# A nanobody interface on ThiS

The surface considered here belongs to ThiS, a small thiamine biosynthesis protein from Bacteroidota. It spans exposed strands, the neighbouring loops and a short stretch of helix, mixing small and aliphatic side chains with charged ones. Every structure and binding outcome below is computed, and none is measured.

The target sequence is: MEVIVNNERTPITSNKLSALLDQLNIKESKGVAVAINDRVLPKKHWPTQTLKDQDKVTIIRATQGG

The starting nanobody is: QVQLVESGGGLVQAGGSLTLSCVASGRTGFINVMGWFRQAPGKEREFVAAIDTIDGSTNYADSVKGRFTISRDDAKNTVYLQMNSLKPEETAVYYCAATQFDDDVPSDDMYQYWGQGTQVTVSS

Structure prediction before any mutation:
Amino acid sequence: MEVIVNNERTPITSNKLSALLDQLNIKESKGVAVAINDRVLPKKHWPTQTLKDQDKVTIIRATQGG
Amino acid sequence: QVQLVESGGGLVQAGGSLTLSCVASGRTGFINVMGWFRQAPGKEREFVAAIDTIDGSTNYADSVKGRFTISRDDAKNTVYLQMNSLKPEETAVYYCAATQFDDDVPSDDMYQYWGQGTQVTVSS
């Protein structure tokens, strides 16, 4: 099955958000926000969130100036 | 992309109550946390309260805990701050703020969107 991460088609073998974040090499949650279908998902829900085929996943990173 | 408009400020006697409102508009689906900060003249802006717009969990500064209540109307994208037992030292401009992140909620540098502020004056 496949999801759309930041407008790119991304094949996934697990329906778990945590597995997708691992696949994308996102190791730290600080300064990271995730939205699914244009709705932000708080970090406390990340461990239990599942994904459906063609879900739109937006990964947002906070950047410090300079 | 997100606009915040505060209302409800004014003059109130010490011990009195006041309710502030903040209406969010624009791309509000990306807002994780909305909160209130305040700045008294000559002082640094300080955290007051925040609410997670998804699950409703709340954070309060120790100085307001038990007296202030933050709440949200999901249908209107509006956050309220009920302020009870107000003290003269709580005279300040109160700012609504919003962020896409849920890290370090009391830190004002995590908030991306800010309102213009509403004046609260508590007379003795």
């Amino acid at each position: 099955m496949e999801v759309i991460v930041n407008n790119e088609r991304t094949p996934i073998t697990s329906n778990k958000l945590s597995a997708l974040l691992d696949q994308l090499n996102i190791k730290e949650s600080k300064g990271v926000a995730v939205a699914i279908n244009d709705r932000v998902l708080p970090k406390k829900h990340w461990p239990t969130q599942t994904l459906k085929d063609q879900d739109k996943v937006t990964i947002i990173r906070a950047t410090q100036g300079g | 992309q997100v606009q915040l408009v505060e209302s409800g400020g004014g003059l109130v006697q010490a011990g009195g109550s006041l309710t502030l409102s903040c209406v969010a508009s624009g791309r509000t689906g990306f807002i994780n946390v909305m909160g209130w900060f305040r700045q008294a003249p000559g002082k640094e802006r300080e955290f007051v309260a925040a609410i997670d717009t998804i699950d409703g969990s709340t954070n309060y500064a120790d100085s307001v805990k038990g007296r202030f209540t933050i709440s949200r109307d999901d249908a209107k994208n509006t956050v309220y701050l009920q302020m009870n037992s107000l003290k003269p030292e709580e005279t300040a401009v109160y700012y609504c703020a919003a962020t896409q992140f849920d890290d370090d909620v009391p830190s004002d540098d995590m908030y991306q969107y800010w309102g213009q502020g509403t004046q609260v004056t508590v007379s003795s």

Residues are numbered sequentially along each chain, not by an antibody scheme. Each variant makes one or two swaps in the incumbent, the best design so far, and is compared with it. The first incumbent is the starting nanobody, which has no reliably modelled position on ThiS.

## The CDR3 and CDR1 loops

Introduced into CDR3, Asp109Ser is predicted to be neutral for binding. The swap trades a negative charge for a small hydroxyl group, and the serine finds no consistent partner on the target. The starting design remains the incumbent.

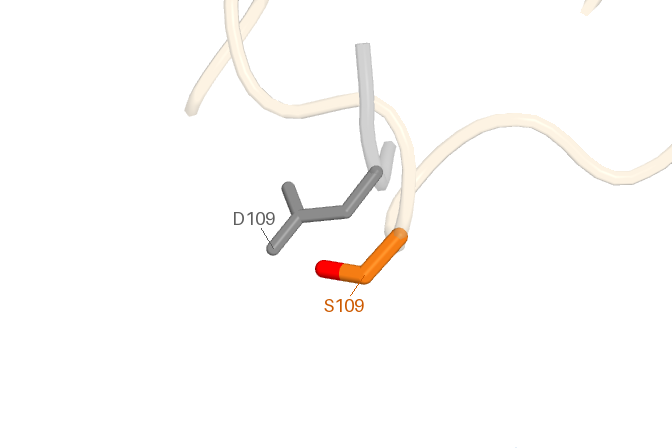
Asp109Ser is shown with the old side chain in gray and the new in orange; target residues, blue in these close-ups, are too distant to be drawn. Only one of the repeated predictions is pictured each time, with dashes for its possible hydrogen bonds; the text counts only contacts that most of the models share.

Asn32Gln, in CDR1, probably leaves predicted binding about as tight as before. Glutamine offers the same amide on a longer arm, but the binder's placement is uncertain with either residue, so there are no contacts to interpret. The swap is not kept.

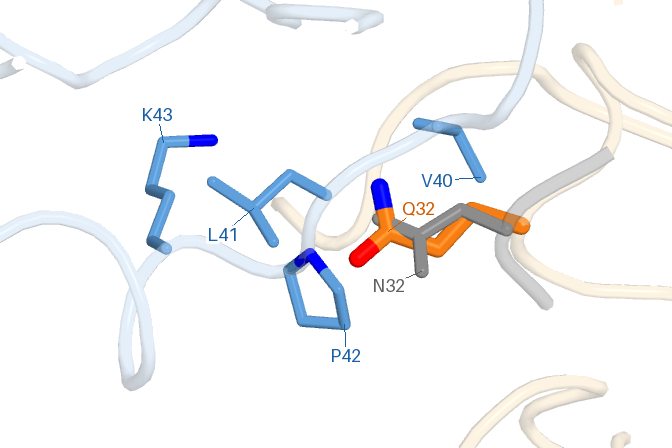
Asn32Gln beside target Val40, Leu41, Pro42 and Lys43.

With Gln100Pro in CDR3, the binder far outperforms the incumbent in the prediction. It now has a defined position, with the proline resting against target Ala33 and Ile60. A compact nonpolar ring suits these strand residues, and because proline also restricts the backbone, it may hold CDR3 in a shape that fits the surface. This variant becomes the incumbent.

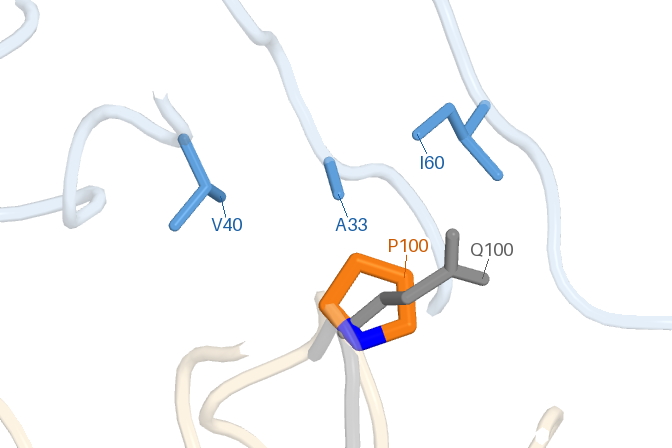
Gln100Pro with target Ala33, Val40 and Ile60.

## The strand face and target Lys43

For Phe30Lys in CDR1 together with Asp102Leu in CDR3, the prediction is that binding is sharply down. In the incumbent, binder Phe30 lies across target Ala35, Asp38, Thr58 and Ile60. Binder Asp102 sits against target Lys43, forming a salt bridge with its side chain and a hydrogen bond to its backbone. The variant gives up both an aromatic ring and an acid, and can no longer be placed reliably. Either swap could be responsible.

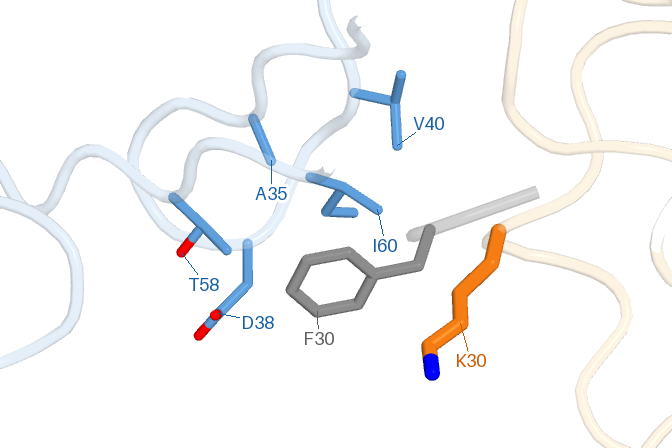
Phe30Lys among target Ala35, Asp38, Val40, Thr58 and Ile60.

With Asp102Tyr alone, the modelled association deteriorates greatly. The salt bridge and backbone hydrogen bond at target Lys43 disappear, and the tyrosine makes no lasting contact. Its hydroxyl can hydrogen-bond in principle, but a bulky neutral ring seems a poor substitute for a carboxylate here.

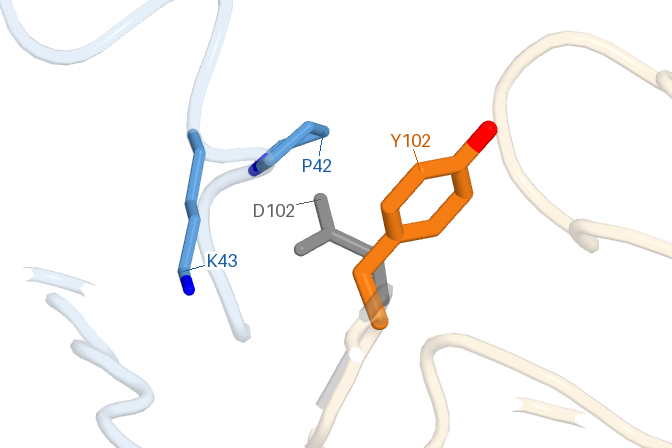
Asp102Tyr near target Pro42 and Lys43.

Asp102Leu by itself also appears to compromise predicted binding severely. Leucine is nearer to aspartate in shape, yet it too loses hold of target Lys43, which points to polar chemistry as the likely requirement. This swap could account for the earlier double variant's decline, leaving the effect of Phe30Lys unknown. The incumbent still carries only Gln100Pro.

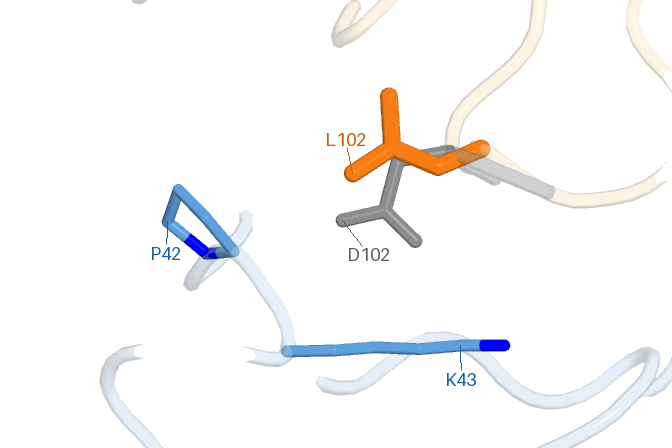
Asp102Leu near target Pro42 and Lys43.

Introduced together into CDR3, Pro100Arg and Asp103Tyr are a major predicted setback. The incumbent's Asp103 leans on target Lys30, hydrogen-bonds to the backbone of target Gly31 and forms another salt bridge with target Lys43. The variant removes that acid while putting a long, charged side chain where proline met a nonpolar patch. Its position on ThiS becomes uncertain, and the two effects cannot be separated.

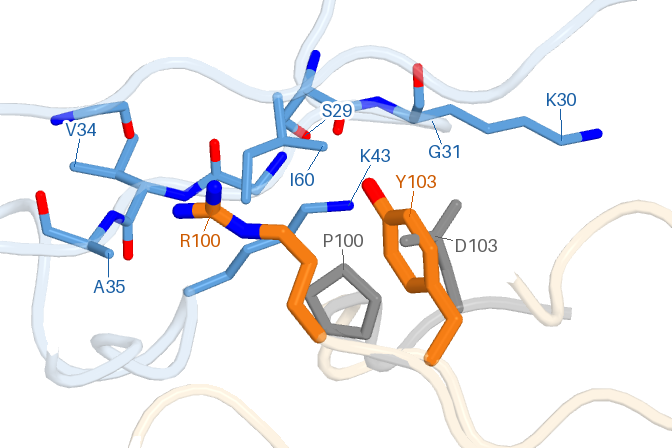
Pro100Arg and Asp103Tyr, laid onto the earlier design's pose, with target residues including Lys30, Gly31, Ala33, Lys43 and Ile60.

## The loop around target Val40

Asn32Gln combined with Asp102Glu probably leaves the binder attached more tightly, according to the prediction. Where binder Asn32 pressed against target Val40, glutamine only grazes Val40, Leu41 and Pro42. Glu102 keeps the close contact and backbone hydrogen bond with target Lys43 but not the salt bridge, and a salt bridge from binder Asp55 to target Lys44 also goes. These contacts do not explain the gain. Asn32Gln was neutral alone, but in a binder with no defined position, so neither swap can take the credit. Both enter the new incumbent.

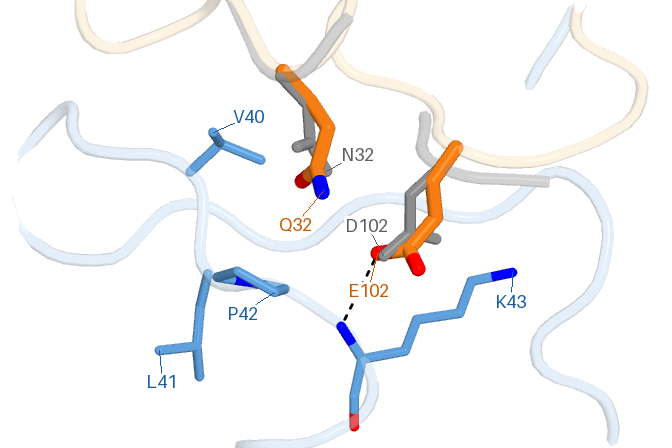
Asp102Glu and Asn32Gln along target Val40, Leu41, Pro42 and Lys43.

Carrying Arg27Glu and Phe30Ile in CDR1, the binder is predicted to underperform the incumbent. Binder Arg27 forms a salt bridge with target Asp38, although it also lies near the like charge of target Lys56; glutamate engages neither. Ile30 merely brushes target Ala35, Asp38 and Val40, giving up the ring's reach to Thr58 and Ile60. Binder Gln32 settles closer to target Val40, apparently without making up for these losses.

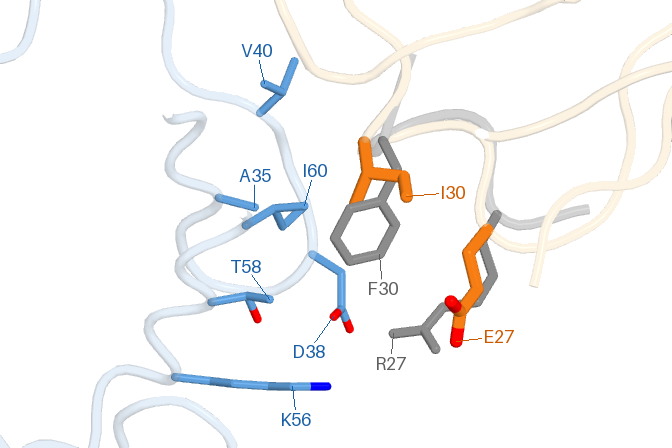
Phe30Ile and Arg27Glu with target Ala35, Asp38, Val40, Lys56, Thr58 and Ile60.

## Around target Ile60

For Val33Ile in CDR1 with Gln112Leu in CDR3, the computed call is that binding is up. Binder position 33 has no regular contact with the target before or after. Leu112 lightly touches target Ile60, which the glutamine did not. A little more nonpolar contact may help, as might an effect of isoleucine on the nanobody's own structure, but neither swap is tested alone. Both are carried forward.

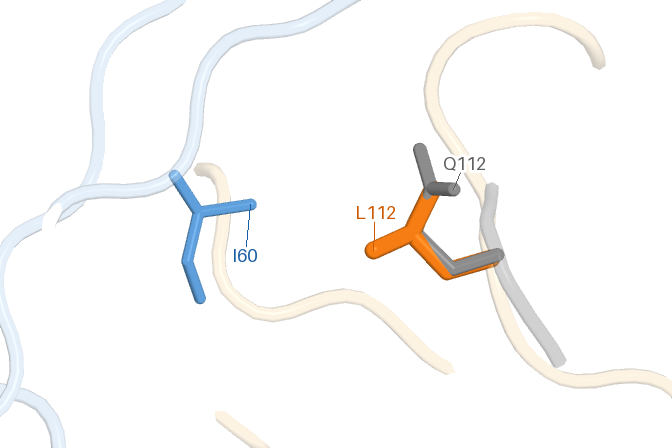
Gln112Leu beside target Ile60.

With Phe30Ser and Glu102Asp, the predicted association deteriorates markedly. Serine is too small to cover the strand face and only skims target Asp38 and Val40. Asp102 restores its salt bridge with target Lys43, and the one between binder Asp55 and target Lys44 returns. Aspartate served at 102 in an earlier incumbent, so the missing ring is the likelier cause, though the reversion may contribute.

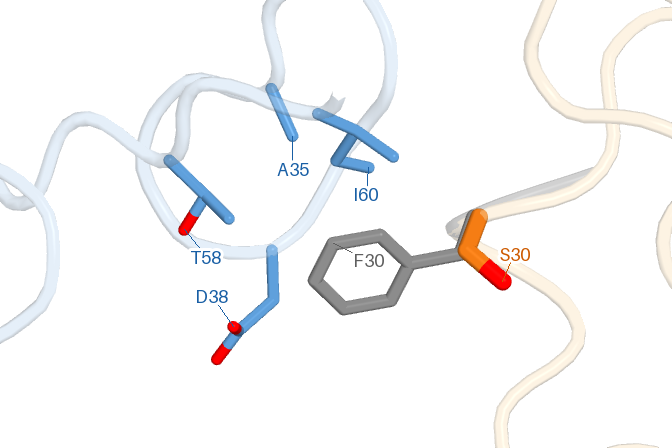
Phe30Ser facing target Ala35, Asp38, Thr58 and Ile60.

The CDR3 pair Phe101Asp and Leu112Phe appears to damage predicted binding heavily. Binder Phe101 spreads over target Gly31, Val32, Ala33, Ile60, Arg61 and Ala62. Aspartate exchanges this broad packing for a hydrogen bond to the Gly31 backbone and a salt bridge with target Lys43. Phe112 covers target Ile60, Arg61 and Ala62, and binder Asp55 again pairs with target Lys44. The new contacts seem unable to replace a ring at 101, although Leu112Phe may have a cost of its own.

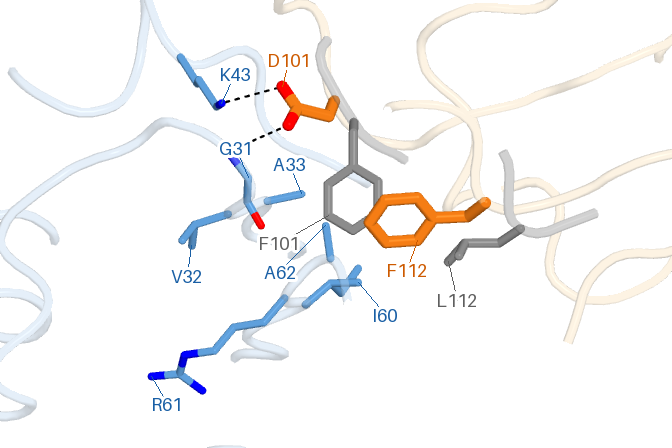
Phe101Asp and Leu112Phe with target residues including Gly31, Ala33, Lys43, Ile60, Arg61 and Ala62.

Introduced together, Asp55Gly in CDR2 and Phe101Asn are a predicted setback. Binder Asp55 has only a glancing contact with target Lys44 in the incumbent, and glycine has none. Of the surface that Phe101 covered, the small polar asparagine retains just target Gly31. That loss is the more obvious explanation, although the contacts do not show why this decline is milder than the preceding one.

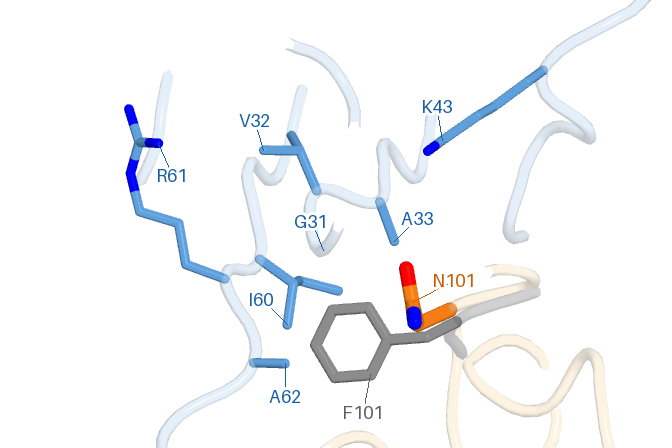
Phe101Asn with target residues including Gly31, Val32, Ala33, Ile60, Arg61 and Ala62.

Pro100Asn probably leaves the modelled binder far less tightly attached. Asparagine still meets target Ile60 but loses Ala33. Binder Gln32 gains packing against target Val40 and binder Asp55 pairs with target Lys44, without rescuing the variant. This single swap supports the inference that proline contributes a nonpolar fit, backbone restraint or both.

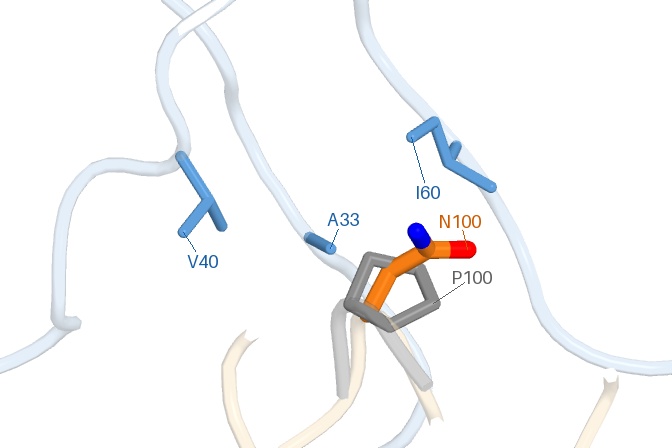
Pro100Asn with target Ala33, Val40 and Ile60.

## The CDR3 tip and the CDR1 flank

With Phe101Leu and Asp103Gln, the binder falls far below the incumbent in the prediction. Leucine keeps target Gly31, Val32, Ala33 and Ala62 but no longer reaches Ile60 or Arg61. Glutamine preserves the contacts with target Lys30 and Gly31, while the salt bridge to target Lys43 becomes a hydrogen bond. Both swaps retain much of the original pattern, which suggests that the full ring, the negative charge or both matter.

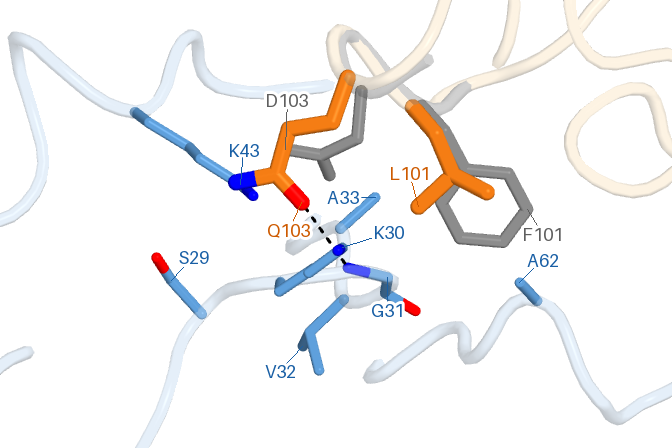
Phe101Leu and Asp103Gln with target residues including Lys30, Gly31, Val32, Ala33, Lys43 and Ala62.

For Phe30Ile with Glu102Arg, computed binding is steeply down. Ile30 keeps only target Asp38 from the patch under the ring. Arg102 loses the glutamate's hold on target Lys43, as might be expected when one positive charge is brought towards another. The decline exceeds that of the earlier Phe30Ile variant, but the accompanying swap and the incumbent both differ.

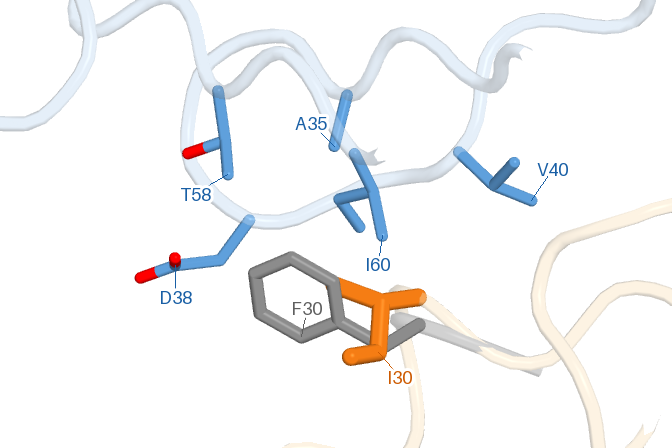
Phe30Ile with target Ala35, Asp38, Val40, Thr58 and Ile60.

With Phe30Tyr and Pro100Phe, the predicted association seems to weaken greatly. Tyr30 stays against target Ala35 and Asp38 and hydrogen-bonds to the latter, but leaves Thr58 and Ile60. Phe100 keeps target Ala33 and Ile60 and adds Val40, while binder Asp55 again bridges to target Lys44. The added contacts do not compensate, perhaps because the hydroxyl displaces the ring at 30 or because the loop loses proline's restraint.

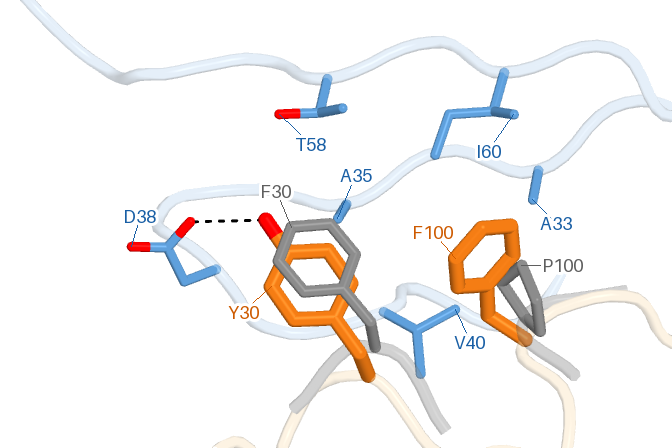
Phe30Tyr and Pro100Phe over target Ala33, Ala35, Asp38, Val40, Thr58 and Ile60.

Asp103Thr alone appears to cause a large loss of predicted binding. Threonine sustains none of the aspartate's contacts with target Lys30, Gly31 or Lys43, and new packing between binder Glu102 and target Pro42 does not offset this. A neutral, branched side chain apparently cannot stand in for a carboxylate that serves both a backbone and a lysine.

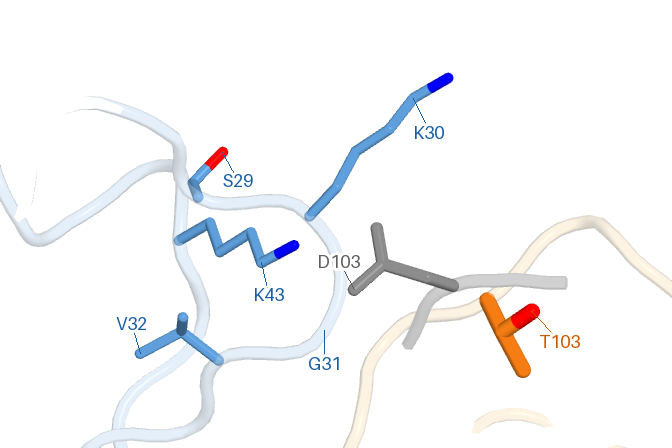
Asp103Thr with target Ser29, Lys30, Gly31, Val32 and Lys43.

Introduced into CDR1, Gln32Lys is a neutral change for predicted binding. Lysine lies more fully against target Val40 and Pro42 than glutamine does, presumably through its aliphatic stem, yet the closer contact brings no clear benefit. The incumbent keeps Gln32.

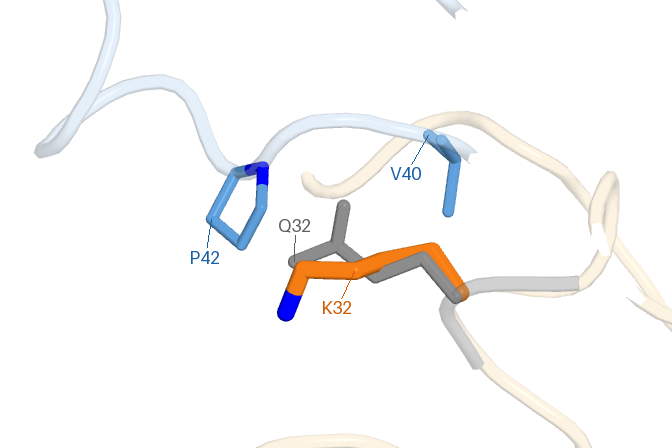
Gln32Lys beside target Val40 and Pro42.

## What this surface asks of a binder

The best design overall carries Asn32Gln, Val33Ile, Gln100Pro, Asp102Glu and Gln112Leu. It has a confidently modelled interface and is predicted to bind far better than the starting nanobody.

Its sequence is: QVQLVESGGGLVQAGGSLTLSCVASGRTGFIQIMGWFRQAPGKEREFVAAIDTIDGSTNYADSVKGRFTISRDDAKNTVYLQMNSLKPEETAVYYCAATPFEDDVPSDDMYLYWGQGTQVTVSS

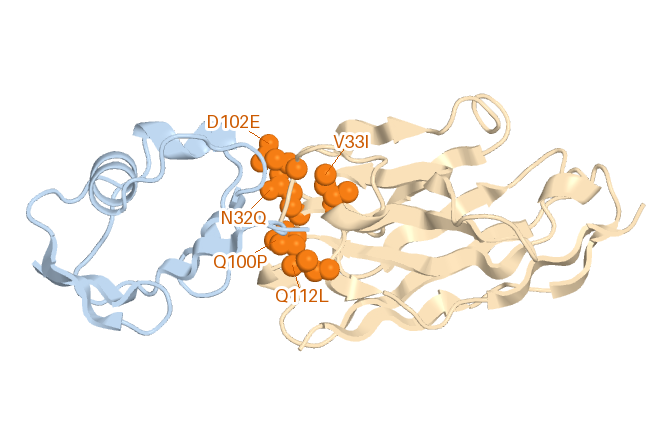
The final complex, with the target in pale blue, the binder in pale orange and the side chains that differ from the start as orange spheres.

The predictions favor an interface centred on binder positions 100 to 103. Proline at 100 fits target Ala33 and Ile60, and phenylalanine at 101 covers the adjoining strands. Acids at 102 and 103 face target Lys43, with glutamate or aspartate serving at 102 and aspartate at 103 also engaging the target Gly31 backbone. Single swaps support the roles of 100, 102 and 103. The case for Phe101, like that for Phe30 on the strand face and Arg27 opposite target Asp38, rests on paired swaps.

At the margins, binder position 32 accepts glutamine or lysine, and Ile33 and Leu112 are favored as a pair. Binder Gly29 makes a backbone hydrogen bond with target Val40, while binder Ile54 and Met110 rest on target Pro42 and Ala62 respectively, but none of the three is varied.

The predictions argue against replacing the proline, removing either acid, or exchanging either phenylalanine for a smaller or more polar residue. They also give little reason to pursue extra salt bridges at the expense of packing, since the one between binder Asp55 and target Lys44 recurs in variants expected to bind much less well.